# Designing a minibinder for a DUF192 domain-containing protein

The target is a DUF192 domain-containing protein from unclassified Chloroflexota.

Target sequence: MKTVIISNLTQSQVRPIQAGYCASFLCQLRGLMFRESIPAGEGLLLVQKKDDKLSATIHMMFMRFDICAVWMNKACEVVDVRYARRWGLAFAPRTAACYVLELNAARINDFCIGDKVHIDESVSTN

Starting binder: NEEYDEELEALYKKNPAAKVMAKIYKVLKGKDLDDEEAEKKAKKLMKKIIKELKDEFPDEKEDIEEFEKELE

Computed backbone of the complex, before any changes:
Amino acid sequence: MKTVIISNLTQSQVRPIQAGYCASFLCQLRGLMFRESIPAGEGLLLVQKKDDKLSATIHMMFMRFDICAVWMNKACEVVDVRYARRWGLAFAPRTAACYVLELNAARINDFCIGDKVHIDESVSTN
Amino acid sequence: NEEYDEELEALYKKNPAAKVMAKIYKVLKGKDLDDEEAEKKAKKLMKKIIKELKDEFPDEKEDIEEFEKELE
Repeated sequence: MKTVIISNLTQSQVRPIQAGYCASFLCQLRGLMFRESIPAGEGLLLVQKKDDKLSATIHMMFMRFDICAVWMNKACEVVDVRYARRWGLAFAPRTAACYVLELNAARINDFCIGDKVHIDESVSTN
Repeated sequence: NEEYDEELEALYKKNPAAKVMAKIYKVLKGKDLDDEEAEKKAKKLMKKIIKELKDEFPDEKEDIEEFEKELE
């Protein structure tokens, strides 16, 4: 799975995230299921083709920890941020999005609606 | 209900993974299960659904079969 570097351009003090680029059916289904935790410097970026509320909905089934979910539109602007409890069943953004960034729950204050984000796709995974 | 079915079909076209999770949620919703029982039923349902869907995702078939092992 390809890895990207995600930076908050609006808040330059926010530590960048190394996130898996999650576009395949299985990756979006499995997500972070059955993992015990995720480090604060890592994340998972769920990717859809276009901005949409329904397609950007996430599910926390089989999750063993809570996360911070950050929704972004195609212009890489943050449109929603939610604390998602483990085993929570459905979390939809209030605004259409094509990206969902799943992060360690401790990062809940690192992204705000309206923030601009850079997704650096020049990094690849082995 | 017809309105629900239409929304579910739209979701499947846009995000097949979300549709799978929504199907499992619908079955588990309202049942009086402890966490261990809920996980067992969710795994069984996921395994059944994935078995039926893996031919629709031939590029990912090997990875899906690996995931099925985690559901056992």

Nothing here is measured: both the structures and the outcomes are computational predictions.

## The central helices and the target's W87 loop

Problem: In round 1, how does the starting binder respond to Y25W/F57H, in helix 2 and a loop?

Solution: The pair is predicted to be harmless, and the starting binder remains the working design. The larger ring at binder position 25 trades target L89 for M61, while histidine, like phenylalanine, rests against target F25.

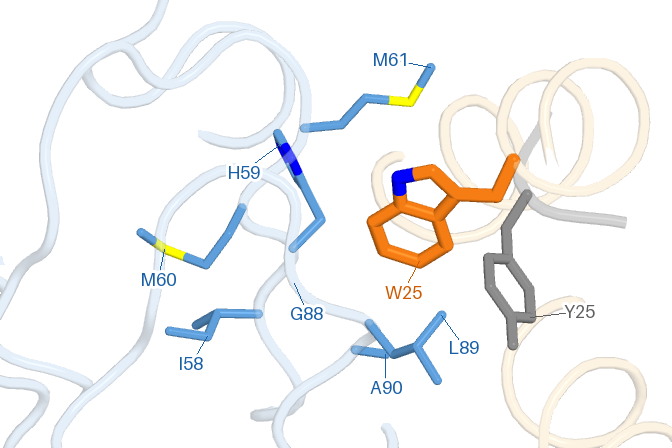
Y25W near target M61 and L89, with the old side chain gray, the new one orange and target residues blue. These views use one predicted model apiece and draw its polar contacts as dashes; the text follows the consensus of the predictions, so the two can differ.

Problem: What does A22L/E39Q/I50A, in helices 2 and 3, do in round 2?

Solution: The variant is expected to be a weaker binder and is dropped. It cannot be placed reliably on the target. Binder E39 had touched target F62 and W87, and binder I50 target F25 and L29. Alanine may leave that last hydrophobic patch less covered, but no single replacement can be blamed.

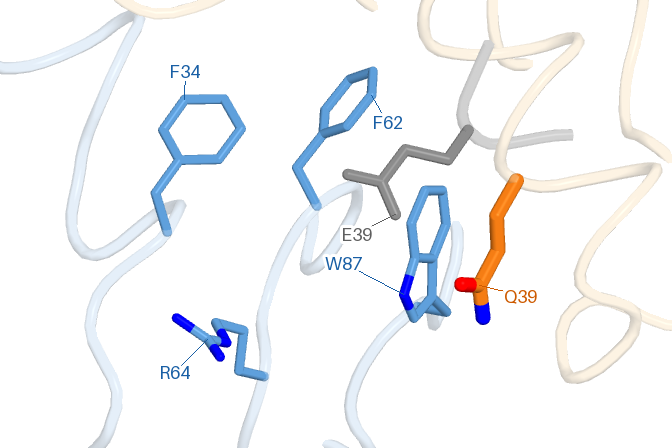
E39Q among target F34, F62, R64 and W87.

Problem: How does D35E/A38K, in helix 3, fare in round 3?

Solution: The modelled interface improves, and both replacements are kept. Neither original residue had a lasting contact. Now binder E35 forms a salt bridge with target R86, and both longer side chains lie against target W87. Binder E39 also pairs with target R64.

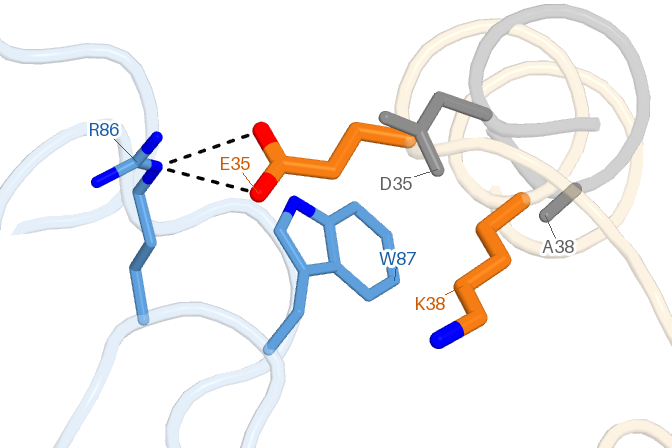
D35E/A38K beside target R86 and W87.

Problem: What follows from L45V, also in helix 3, in round 4?

Solution: It is predicted to be helpful and joins the working design. Neither side chain steadily touches the target, so the effect is presumably indirect. Binder N15 moves its hydrogen bonding from the backbone of target S55 to that of L54 and T57, and binder K14 reaches target L54.

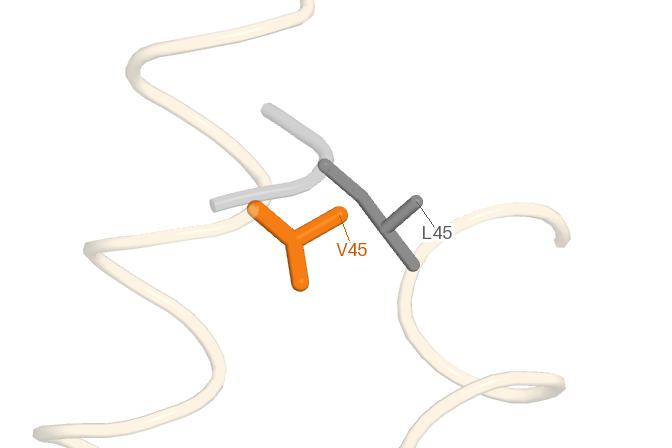
L45V, with no target residue near enough to draw.

## The polar edges near target S24 and R86

Problem: Round 5 brings M46Y/E60K, in helix 3 and the following loop. What happens?

Solution: The modelled interface deteriorates sharply, and the pair is discarded. Binder Y46 lacks methionine's contact with target F62. Binder K60 still touches target F25 but loses glutamate's hydrogen bonds to the F25 and L26 backbone. A lysine side chain cannot accept such bonds, a plausible cause, though either replacement may contribute.

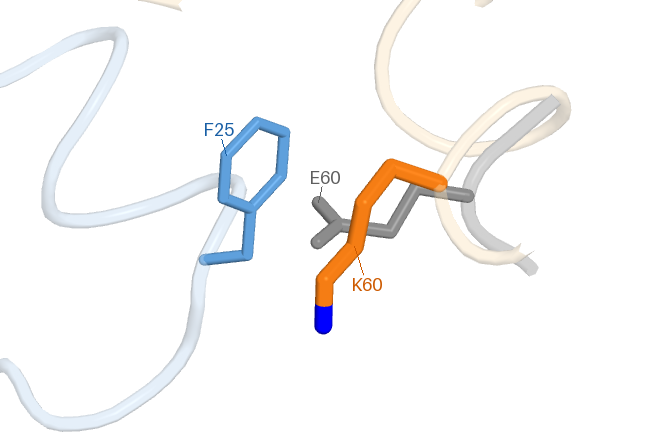
E60K beside target F25, with the old binder laid onto the new pose.

Problem: What is the effect of E35D, in helix 3, in round 6?

Solution: Predicted binding is about the same, so E35 stays. The shorter aspartate gives up packing against target R86 and W87 but holds the R86 salt bridge, suggesting that charge matters more than length here.

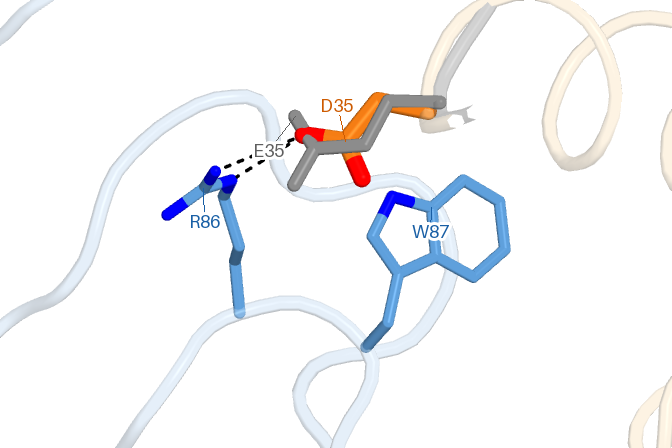
E35D next to target R86 and W87.

## The middle of the interface and its flanks

Problem: What comes of M21V/A42G/F57H, in helix 2, helix 3 and a loop, in round 7?

Solution: This is expected to be a stronger binder and becomes the working design. Binder V21 retains target H59 and M61 but loses L29, M33 and F62. Binder G42 only grazes target F62, where alanine met both F62 and W87, and binder H57 stays on target F25. This reduced packing does not explain the gain.

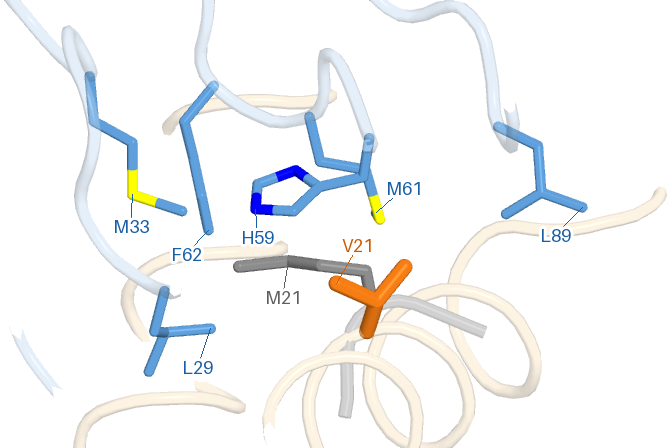
M21V among target L29, M33, H59, M61 and F62.

Problem: How does round 8 turn out with A10E/A22I, in helices 1 and 2?

Solution: The pair is predicted to be helpful and is carried forward. Neither alanine engaged the target consistently, whereas binder E10 reaches target L54 and binder I22 meets target L89. Longer side chains probably cover these leucines better, though their separate contributions are unknown.

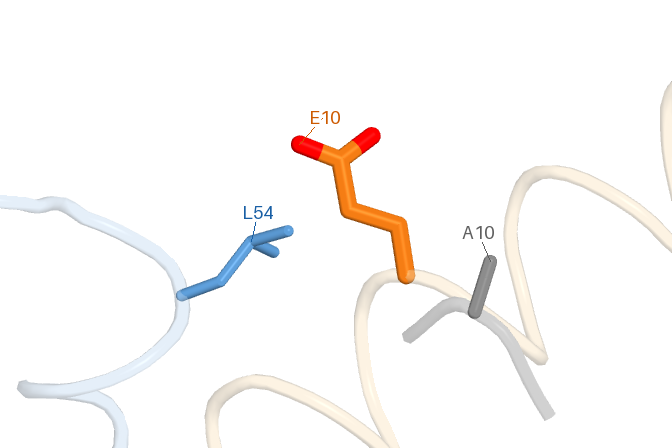
A10E beside target L54.

Problem: Round 9 makes V20W/E60R, in helix 2 and the loop before helix 4. With what result?

Solution: A much weaker binder is expected, and the working design stands. Binder V20 sat against target F25 and L29; tryptophan meets L29, M33, H59 and F62 in a shifted pose. Binder R60 loses the backbone hydrogen bonds, and binder K14 its salt bridge with target D52. Added bulk, reversed charge or both could be responsible.

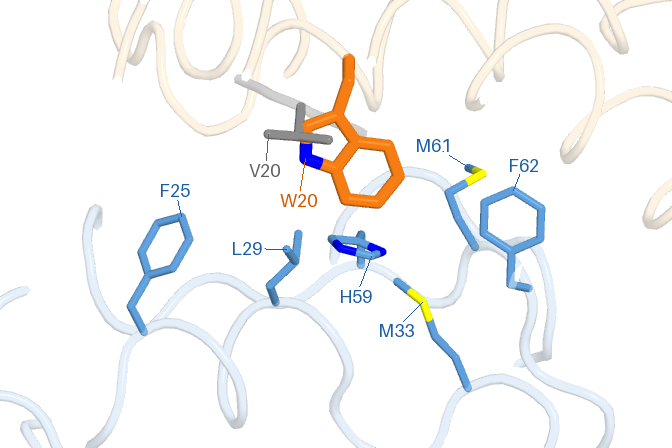
V20W among target F25, L29, M33, H59 and F62.

Problem: What does A17V, in helix 2, do in round 10?

Solution: The modelled interface holds level, and alanine is retained. Valine adds target F25 and Q28 to alanine's L29 contact, but binder I22 leaves target L89, perhaps offsetting the extra packing.

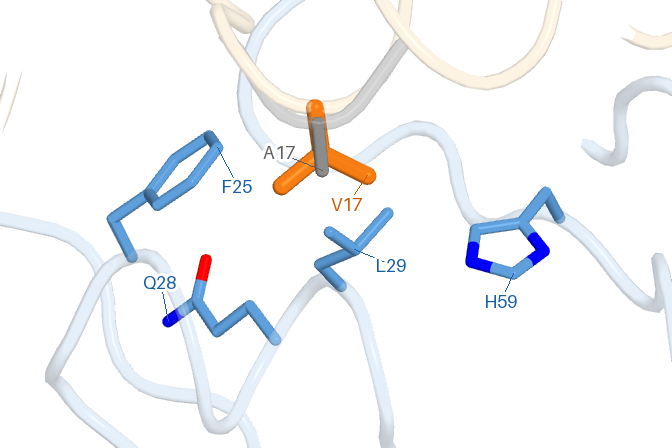
A17V near target F25, Q28 and L29.

Problem: How does G42W/E60I, in helix 3 and the following loop, fare in round 11?

Solution: It is predicted to be very harmful and is set aside. No dependable pose emerges. Tryptophan may crowd the space where binder G42 skims target F62, and isoleucine's side chain cannot make the hydrogen bonds of binder E60.

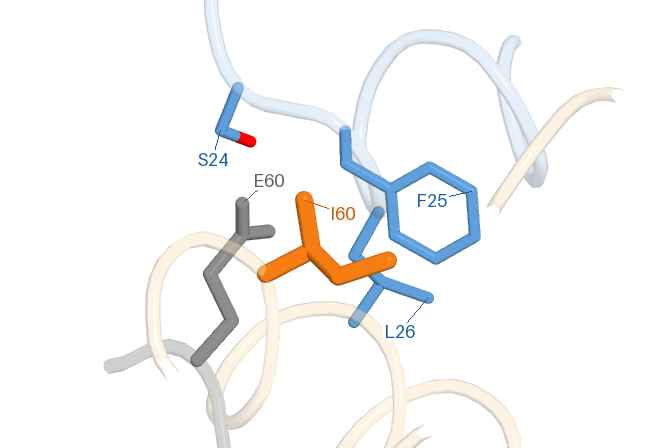
E60I near target S24, F25 and L26, with the variant laid onto the earlier design's pose.

Problem: What about I24Y/K43W, in helices 2 and 3, in round 12?

Solution: The modelled interface deteriorates greatly, so neither is kept. Binder position 24 moves from target F62 to M61 and L89. Binder W43 keeps target F34, adds F62 and removes a positive charge near target R64. Yet the pose shifts, and binder K14 loses target D52, suggesting that the large rings fit only by displacing the binder.

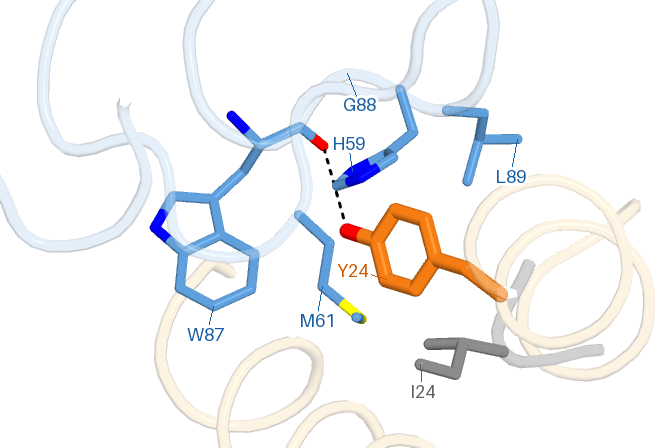
I24Y near target M61 and L89, with the old binder laid onto the new pose.

## The patches around target L54 and F25

Problem: What does E7F, in helix 1, do in round 13?

Solution: A stronger binder is expected, and F7 enters the working design. Glutamate had no stable partner, while phenylalanine lies against target L54, A90 and A92, a nonpolar patch that plausibly suits its ring. Binder L8 also gains target L89.

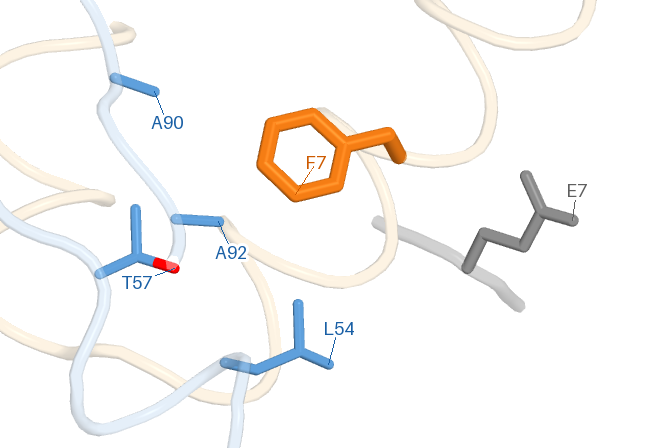
E7F near target L54, A90 and A92, with the old binder laid onto the new pose.

Problem: How does A17L, in helix 2, fare in round 14?

Solution: The replacement is predicted to be harmful and is dropped. Leucine adds target F25 to alanine's Q28 and L29 contacts, but binder V20 loses target F25 and binder M46 loses target F62. Since valine is tolerated here, leucine may exceed the available room.

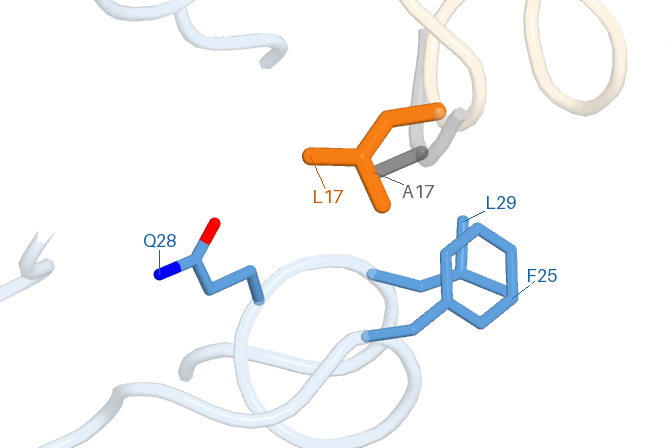
A17L against target F25, Q28 and L29.

Problem: Round 15 combines A17V/V21M in helix 2. What is the outcome?

Solution: The pair is predicted to be harmless but is not adopted. Binder V17 adds target F25, and binder M21 adds target L29 and F62, with no net benefit. Binder V20 again leaves target F25, so that loss alone is unlikely to explain round 14.

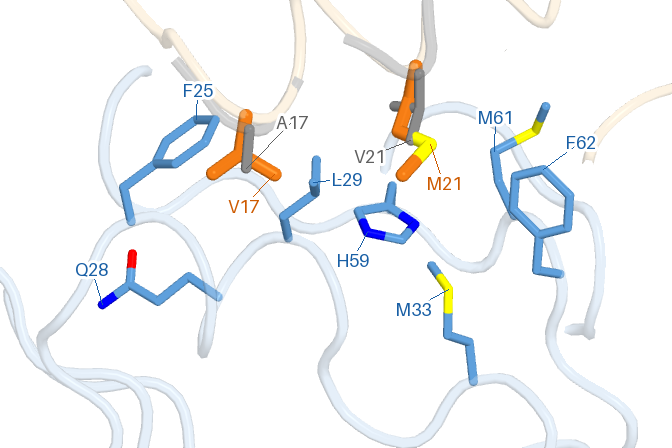
A17V/V21M among target F25, L29, H59, M61 and F62.

Problem: What follows from A17L/K43F/E60F, in helix 2, helix 3 and a loop, in round 16?

Solution: The variant is expected to be a far weaker binder and is rejected. Binder L17 swaps target Q28 for F25, and binder F43 stays on target F34. Binder F60 touches target F25 without glutamate's hydrogen bonds, and binder N15 loses its bonds to the target backbone too. These polar losses may compound the cost of leucine seen in round 14.

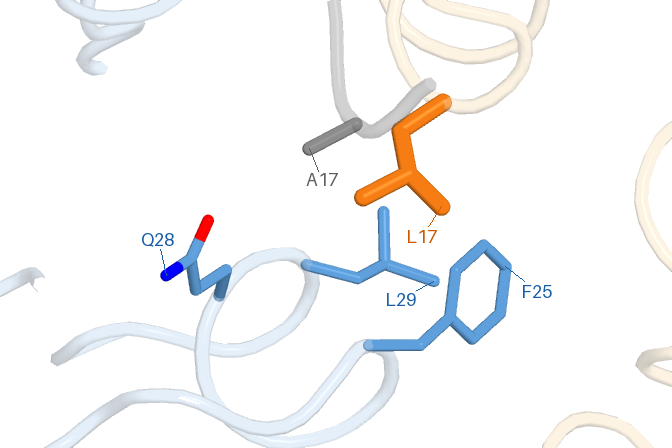
A17L beside target F25, Q28 and L29.

## The interface as a whole

The best design comes from round 13 and is expected to be a far stronger binder than the start, with a confidently modelled interface. It carries E7F/A10E/M21V/A22I/D35E/A38K/A42G/L45V/F57H.

Final binder: NEEYDEFLEELYKKNPAAKVVIKIYKVLKGKDLDEEEKEKKGKKVMKKIIKELKDEHPDEKEDIEEFEKELE

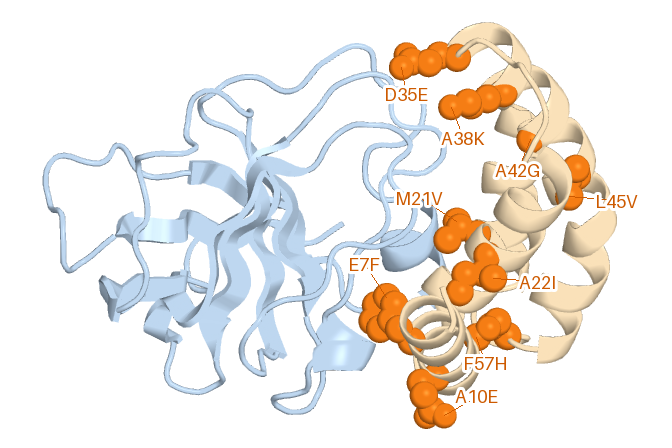
The final complex, with the target pale blue, the binder pale orange and side chains that differ from the start as orange spheres.

The predictions favor nonpolar packing of well-matched size. An aromatic ring at binder position 7 covers target L54, A90 and A92. Compact side chains at binder 17 and 20 suit the target's F25 to L29 stretch, while valine or methionine at 21 meets target H59 and M61. Binder I22 and Y25 cover target L89, binder M46 meets target L29 and F62, and binder I64, F67 and L71 line target L26, M33 and F34.

Around this core, they favor specific polar partners: binder E60 and N15 bonding to the target backbone, binder K14 opposite target D52, and acids at binder 35, 39 and 70 facing target R86, R64 and R30. The long side chain of binder K38 lies against target W87.

They disfavor leucine at binder 17 and the combinations that put large rings at 20, 24, 42, 43 or 46. Every variant lacking binder E60 fares far worse, although each carries other replacements too. Extra packing appears most useful where it reaches uncovered target surface and leaves the pose and its polar anchors in place.